A nanobody against a bacterial 8-oxo-dGTP diphosphatase

The site on 8-oxo-dGTP diphosphatase, an enzyme from Gammaproteobacteria, posed a mixed chemical problem. Nonpolar side chains from strands and a helix lay beside loops bearing both charges, so a binder had to cover the former without burying the latter unpaired. Every verdict on binding here came from a prediction of the interface, and the structures too were computed, not measured.

Target sequence: MPNTEVNPCVHVAVGVVFNSQGQILIARRHEGAHQGGLWEFPGGKVELGESVCEALLRELDEELGISIHTDRCVQLIEIQHSYTDKDVLLDVWLVSEFTGEAVGKEGQPLCWVTPDKLSEYQFPKANEAIIDAILNGLNEK

Starting nanobody: DVQLQESGGGLVQAGGSLRLSCAASGSLSRFYVVGWWRQAPGKEREFVARILLSGRTELADSVKGRFTISIDSAENTLALQMNRLKPEDTAVYYCFAFRGREYWGQGTQVTVSS

Backbone model:
């Protein structure tokens, strides 16, 4: 009996936000959240009817109060994880143009860090591929 | 600090071809994005073509099928092959690169006569 059933896929938009000084925005997770106290890149779930860039526009406004230009976003890397009941796609995009000043609208700490200083912060294990892509760029031999 | 230098611009008749080149002072493969933008007189600078980190290329709708973007790894140059040029392609063409900061070349003039 062939099984062509497709697992539900949770599509998560992740923003690597650069300021004009080349620093990347990171935010600290709430202590009570999953993996609380670790740092992360801003973003969230892509909702029905949204593109990844539209999800980033909504999430970055909600979380940080910044407005991005969706036509200026560029994909960095896709990271796929399979769980028992679902697949998760982390869809990671570079954001270099926005208006507004980033503030943690839920009180979360924010930090602008140069790429070479990312190793000084604790991130979830799943984010290591994102950090590698940021530091190494194109992965050619 | 990264330096970008364009070459290959000039005057060409409609229907003709030009090849633009951009030399970079550092390896092009380390940038997240490299590409070409253009600015016609009195207009805002507009996107033409880019190469993404994945190696994929993206082109503006107005140039799809006519322009090709590539990197020559041996020469460390970014190229824009422009075929079937139209008068509306007349502009200053800028080399662009991004690695946390934007880097722009000085621009090279392309003029397409009818």
């Amino acid at each position: 009996m062939p099984n062509t059933e497709v697992n539900p896929c949770v599509h998560v938009a992740v923003g690597v936000v650069f300021n004009s000084q080349g620093q990347i925005l990171i935010a600290r997770r709430h202590e009570g959240a999953h993996q609380g106290g670790l740092w992360e890149f801003p973003g969230g779930k892509v909702e029905l009817g949204e593109s990844v860039c539209e999800a980033l526009l909504r999430e970055l406004d909600e979380e940080l109060g910044i407005s991005i230009h969706t036509d200026r976003c560029v994909q960095l890397i896709e990271i796929q994880h399979s769980y028992t009941d679902k697949d998760v796609l982390l869809d990671v995009w570079l954001v270099s143009e926005f208006t507004g000043e980033a503030v943690g609208k839920e009180g979360q700490p924010l930090c602008w860090v140069t790429p070479d200083k990312l190793s000084e912060y604790q991130f979830p294990k799943a984010n290591e591929a994102i950090i590698d892509a940021i530091l190494n760029g194109l992965n050619e031999k | 600090d990264v330096q970008l230098q364009e070459s290959g611009g000039g005057l060409v008749q409609a229907g003709g071809s030009l090849r633009l080149s951009c030399a970079a002072s550092g390896s092009l493969s380390r940038f997240y994005v490299v590409g070409w933008w253009r600015q016609a007189p009195g207009k805002e600078r507009e996107f033409v073509a880019r190469i993404l980190l994945s190696g994929r290329t993206e082109l503006a709708d107005s140039v799809k099928g006519r322009f090709t973007i590539s990197i020559d790894s041996a020469e460390n140059t970014l190229a824009l092959q422009m075929n079937r040029l139209k008068p509306e392609d007349t502009a200053v063409y800028y080399c662009f690169a991004f690695r946390g900061r934007e880097y722009w070349g000085q621009g090279t003039q392309v003029t397409v006569s009818s």

Numbering ran sequentially along each chain, not by an antibody scheme. Each variant was made from, and compared with, the best design so far, called the template.

Y32M replaced the binder's Tyr32 in CDR1, which lay against the target's Phe18, Leu94 and Ile134 and hydrogen-bonded to the Ile134 backbone. Predicted binding was weaker, and no reliable pose emerged. A flexible chain probably covered this nonpolar patch less well than a ring.

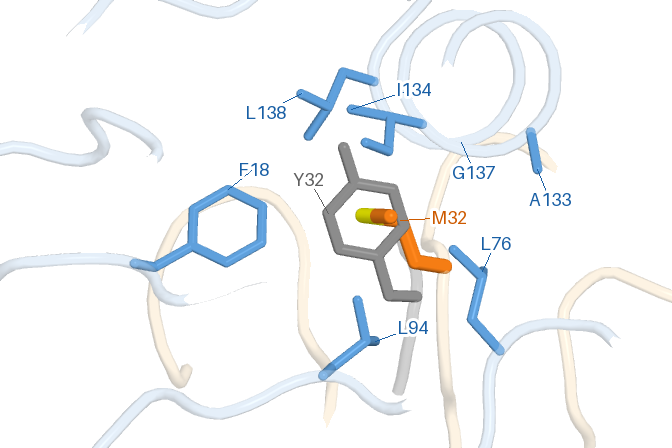
Y32M near the target's Phe18, Leu94 and Ile134, with the old side chain gray, the new one orange and target residues blue. In every panel, a dashed line is a polar contact in that particular model; the description keeps to bonds found in a majority of the models.

V33A shortened the neighboring Val33, which rested on the target's Val74. This variant outperformed in silico and became the template. Ala33 still reached Val74, while the binder's Arg30, Tyr32 and Arg50 gained contacts with the target's Glu140, Gly137 and Cys73 backbone, respectively, and its Leu53 left Leu76. The smaller side chain may have let these loops settle differently.

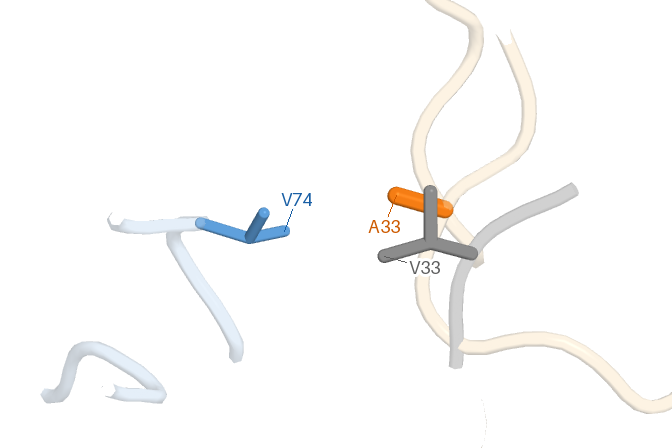
V33A beside the target's Val74.

A33V/F98M/R99F restored the valine facing Val74 and altered CDR3, where Phe98 covered the target's Phe18, Leu94 and Ser96, and Arg99 lay on Leu138 and hydrogen-bonded to its backbone. The combination was computed to be highly unfavorable and could not be placed with confidence. Losing a ring and a hydrogen-bond donor may both have mattered.

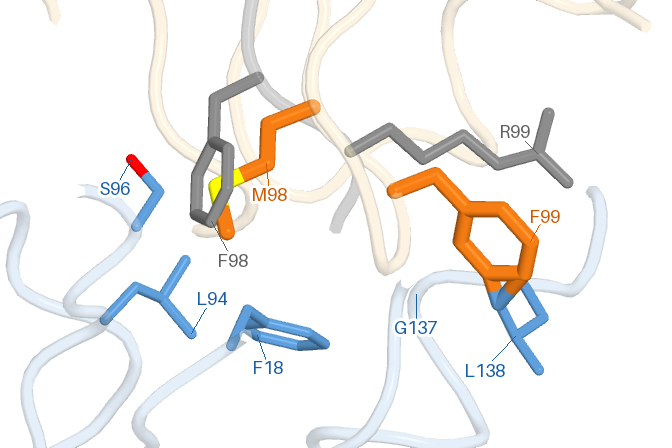
F98M and R99F with the target's Phe18, Leu94, Ser96 and Leu138.

R30P/E102V removed two salt bridges, from the binder's Arg30 to the target's Glu140 and from its Glu102 to Arg72. Glu102 also hydrogen-bonded to Ser96, although it sat near the like-charged Glu97. Predicted binding fell sharply, with no dependable pose. Neither new side chain could replace the lost charge pairing, a plausible cause.

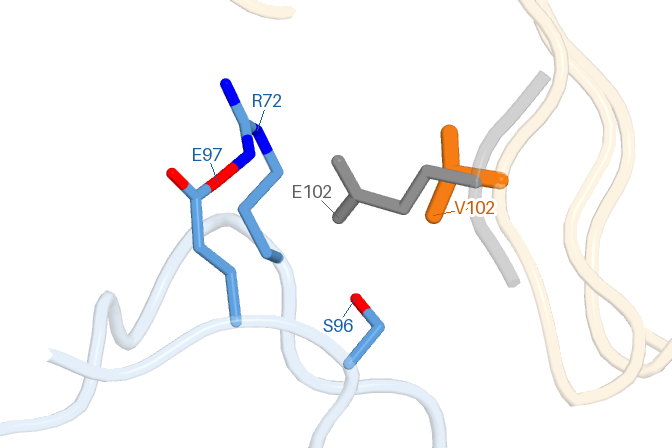
E102V, laid onto the template's pose, near the target's Arg72, Ser96 and Glu97.

Y32W/L53F enlarged Tyr32, now touching the target's Phe18, Leu76, Leu94, Gly137 and Leu138, and CDR2's Leu53, which grazed Gly137 and Lys141. The pair was expected to hurt greatly, and its placement was uncertain. The larger rings may have crowded the site.

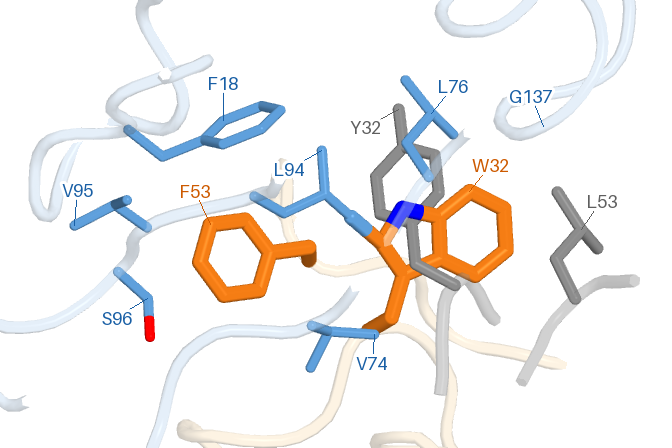
Y32W and L53F with the target's Phe18, Leu76, Leu94 and Gly137.

R50W/L53Q/R56Q rewrote CDR2. Besides the lightly engaged Leu53, it replaced Arg50, which touched the target's Val74 and hydrogen-bonded to the Cys73 backbone, and Arg56, which bonded to Gln75. The variant badly underperformed in silico and found no convincing pose, perhaps for want of the arginines' long polar reach.

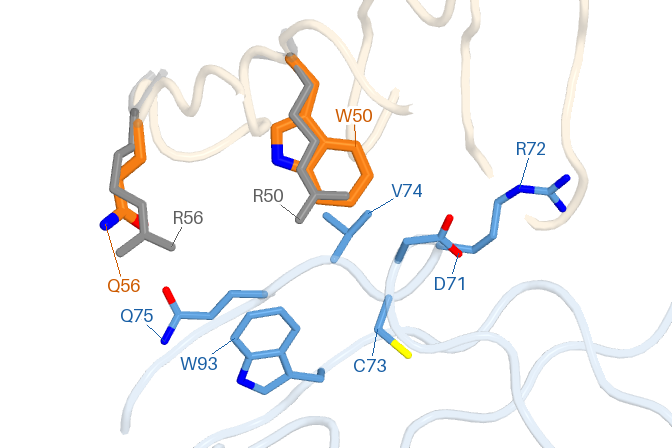
R50W and R56Q, laid onto the template's pose, near the target's Cys73, Val74 and Gln75.

G100T added a side chain in CDR3, where Gly100 only brushed the target's Phe18, Asn19 and Gly22. Predicted binding was stronger, and the replacement was kept. Thr100 packed against Phe18 and Leu138, apparently filling space that glycine had left empty.

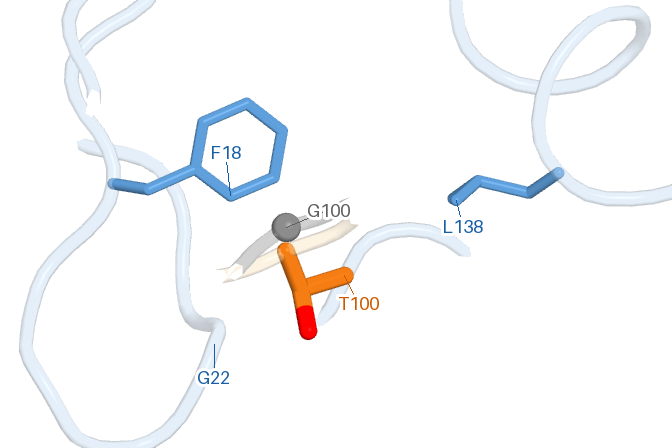
G100T with the target's Phe18, Gly22 and Leu138.

S29W/E102L changed the binder's Ser29, in faint contact with the target's Glu140, and Glu102, the partner of Arg72 and Ser96. It was computed to be strongly unfavorable. Trp29 hardly reached Glu140 either, Leu102 only skimmed Arg72, Ser96 and Glu97, and the binder's Leu53 lost its packing on Gly137. Polar bonds had seemingly been surrendered for little new packing.

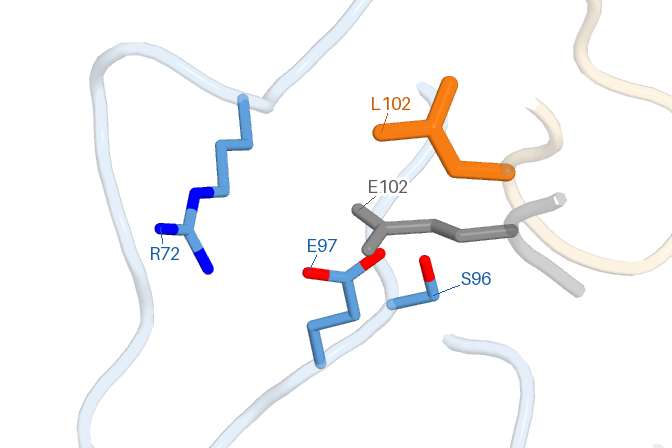
E102L beside the target's Arg72, Ser96 and Glu97.

F98Y added a single hydroxyl to the ring covering the target's Phe18, Leu94 and Ser96. Predicted binding was much weaker, and no trustworthy pose remained. The hydroxyl probably lacked either room or a polar partner in this largely nonpolar spot.

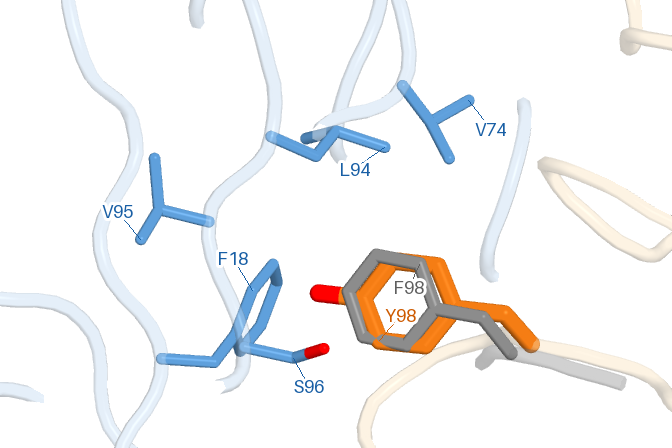
F98Y among the target's Phe18, Val74, Leu94 and Ser96.

S29K/F98Y/E102N combined that tyrosine with a lysine at Ser29, on the fringe of the target's Glu140, and a neutral amide at Glu102, opposite Arg72. The variant fell far below the template in silico, its pose unresolved. F98Y alone could account for this, leaving the other replacements hard to judge.

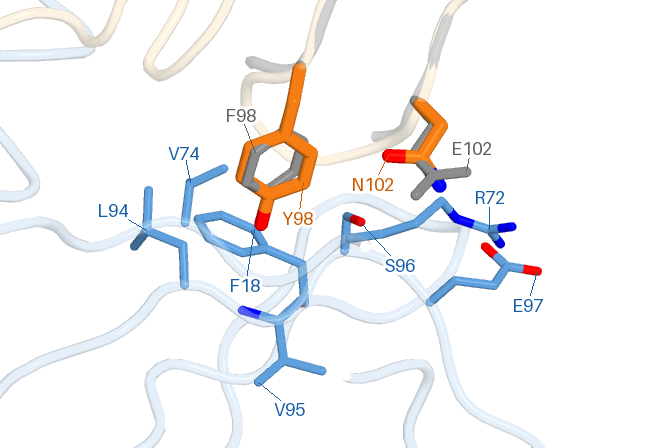
F98Y and E102N, laid onto the template's pose, with the target's Phe18, Arg72, Leu94 and Ser96.

V34T/R101I changed Val34 in CDR1 and Arg101 in CDR3, neither of which touched the target steadily. The pair was expected to help greatly, and both entered the template. Thr34 made no steady contact, but Ile101 packed on the target's Ser20, and the binder's Glu102 lost its like-charge approach to Glu97. Added packing and eased repulsion were plausible reasons, though neither replacement was tested alone.

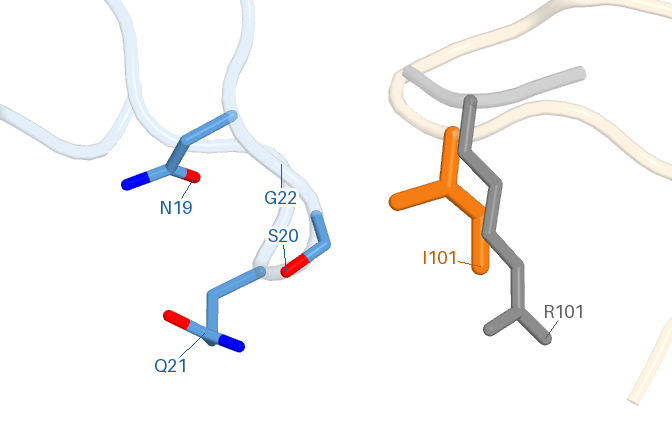
R101I beside the target's Asn19, Ser20, Gln21 and Gly22.

L52T/F98Y made two nonpolar contacts more polar, those of Leu52 with the target's Val74 and of Phe98 with Phe18 and Leu94. Predicted binding dropped steeply, and the binder had no assured position. The tyrosine was again a likely cause, obscuring any effect of Thr52.

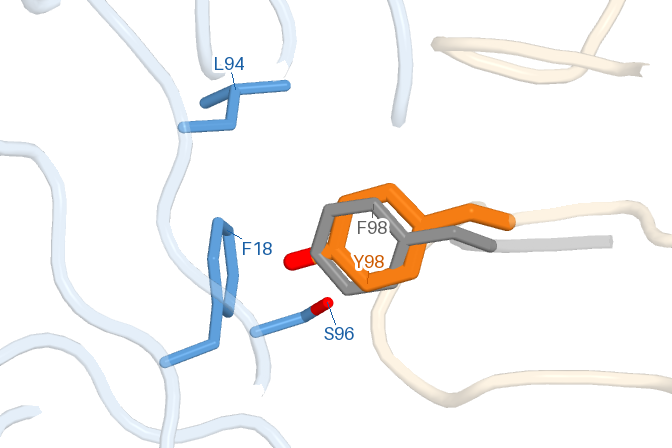
F98Y with the target's Phe18, Leu94 and Ser96.

Y32L/I101L/E102L put leucine in place of Tyr32 on the target's nonpolar patch, Ile101 on Ser20, and Glu102 opposite Arg72. The set was computed to be very unfavorable. Leu32 still packed broadly but lacked the bond to Ile134, Leu101 barely met Ser20, and Leu102 touched Arg72 without a salt bridge. The binder's Arg45 gained a salt bridge to the target's Asp71, while its Trp37 and Arg50 lost contacts there. That rearrangement apparently did not repay the losses.

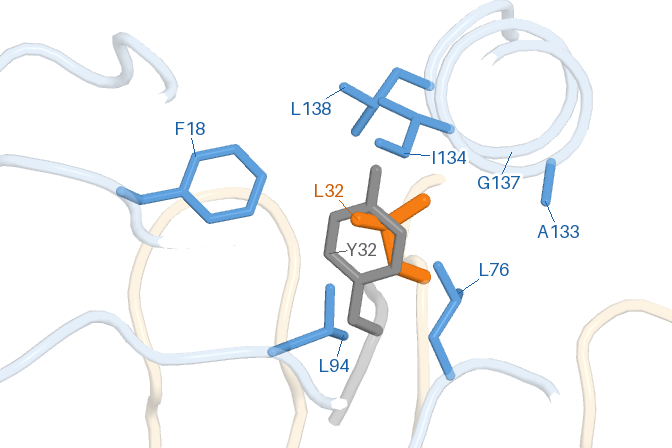
Y32L among the target's Phe18, Leu94, Ile134, Gly137 and Leu138.

F98H/R99K/T100V altered three consecutive residues that together covered the target's Phe18, Gly22, Leu94, Ser96 and Leu138. It underperformed by a wide margin in silico and gave no credible pose. A polar ring at 98 may have been as ill-suited as tyrosine, but the effects could not be separated.

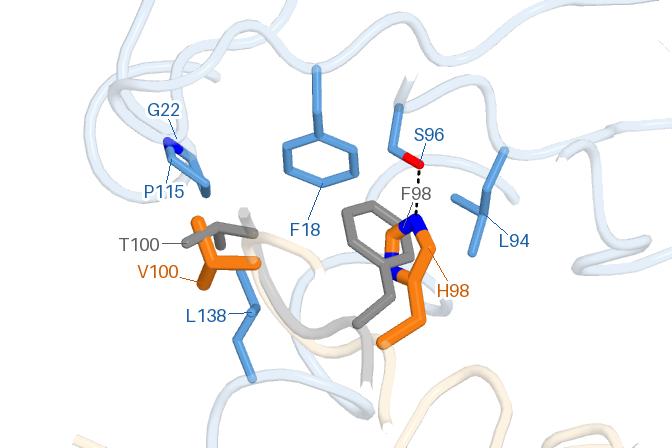
F98H and T100V with the target's Phe18, Gly22, Leu94 and Leu138.

R99V/E102H replaced Arg99, bonded to the target's Leu138 backbone, and Glu102, bonded to Arg72 and Ser96. It was expected to hurt severely. Val99 merely grazed Phe18, and His102 hydrogen-bonded to Glu97 but formed no salt bridge with Arg72. The binder's Thr100 and Leu52 also lost their packing on Leu138 and Val74. Despite some new packing elsewhere, CDR3 had probably lost anchors on both sides.

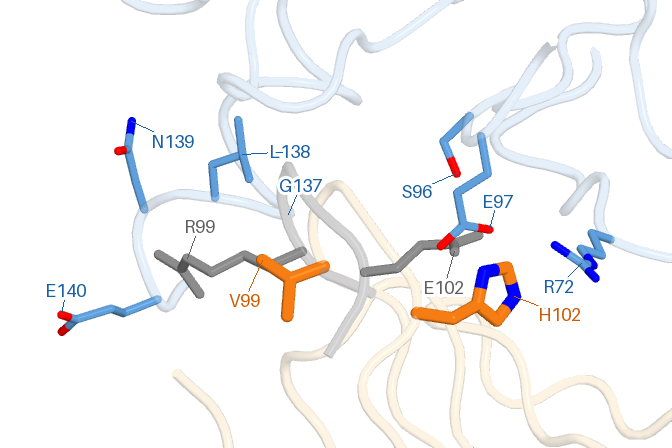
R99V and E102H with the target's Arg72, Ser96, Glu97 and Leu138.

Y32F/A33V/L53K removed the hydroxyl of Tyr32, which was bonded to the target's Ile134 backbone, enlarged Ala33 against Val74, and replaced Leu53 on Gly137. Predicted binding was stronger, and all three were retained. Phe32 kept the packing on Leu76, Leu94, Gly137 and Leu138 without the hydrogen bond, and Val33 touched Val74. Lys53 bonded to the Gly137 backbone, plausibly because a carbonyl near a helix end suits a positive donor. No single replacement could be credited, but the return of valine suggested that the preference at 33 depended on its neighbors.

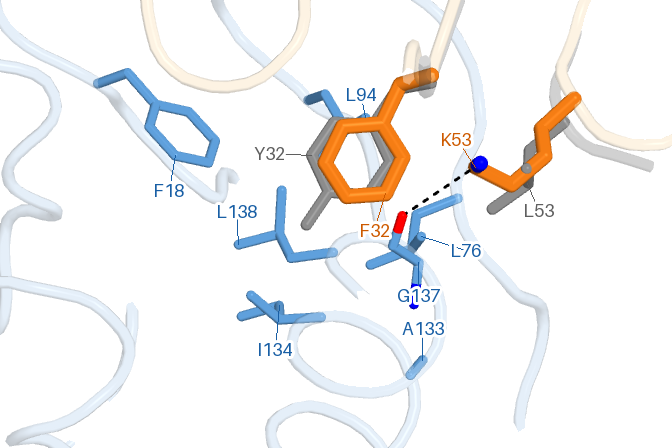
Y32F and L53K with the target's Leu76, Leu94, Ile134, Gly137 and Leu138.

This design, carrying Y32F/V34T/L53K/G100T/R101I, was the best overall. It had a confidently modelled interface and far outperformed the starting nanobody in silico.

Final nanobody: DVQLQESGGGLVQAGGSLRLSCAASGSLSRFFVTGWWRQAPGKEREFVARILKSGRTELADSVKGRFTISIDSAENTLALQMNRLKPEDTAVYYCFAFRTIEYWGQGTQVTVSS

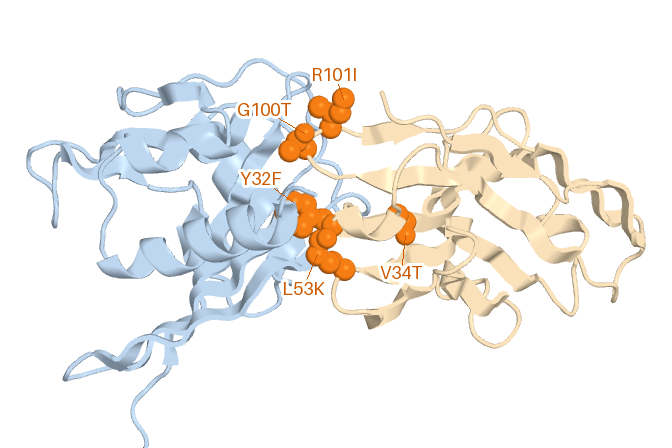
The final complex, with the target pale blue, the binder pale orange and side chains that differ from the start as orange spheres.

The predictions favored two aromatic rings over the target's nonpolar patch: phenylalanine or tyrosine at binder position 32, against Leu76, Leu94 and Leu138, and phenylalanine at 98, against Phe18 and Leu94. Around them, the preferred designs had threonine at 100 on Phe18 and Leu138, isoleucine at 101 on Ser20, and aliphatic residues at 33 and 52 on Val74. At the rim, they had Arg50, Lys53 and Arg99 bonding to the target's backbone, and Glu102 pairing with its Arg72, although these residues were only ever changed alongside others. The clearest things to avoid were a hydroxyl on the ring at 98 and methionine at 32. Every variant that gave up Arg99 or Glu102 was also predicted to bind much more weakly.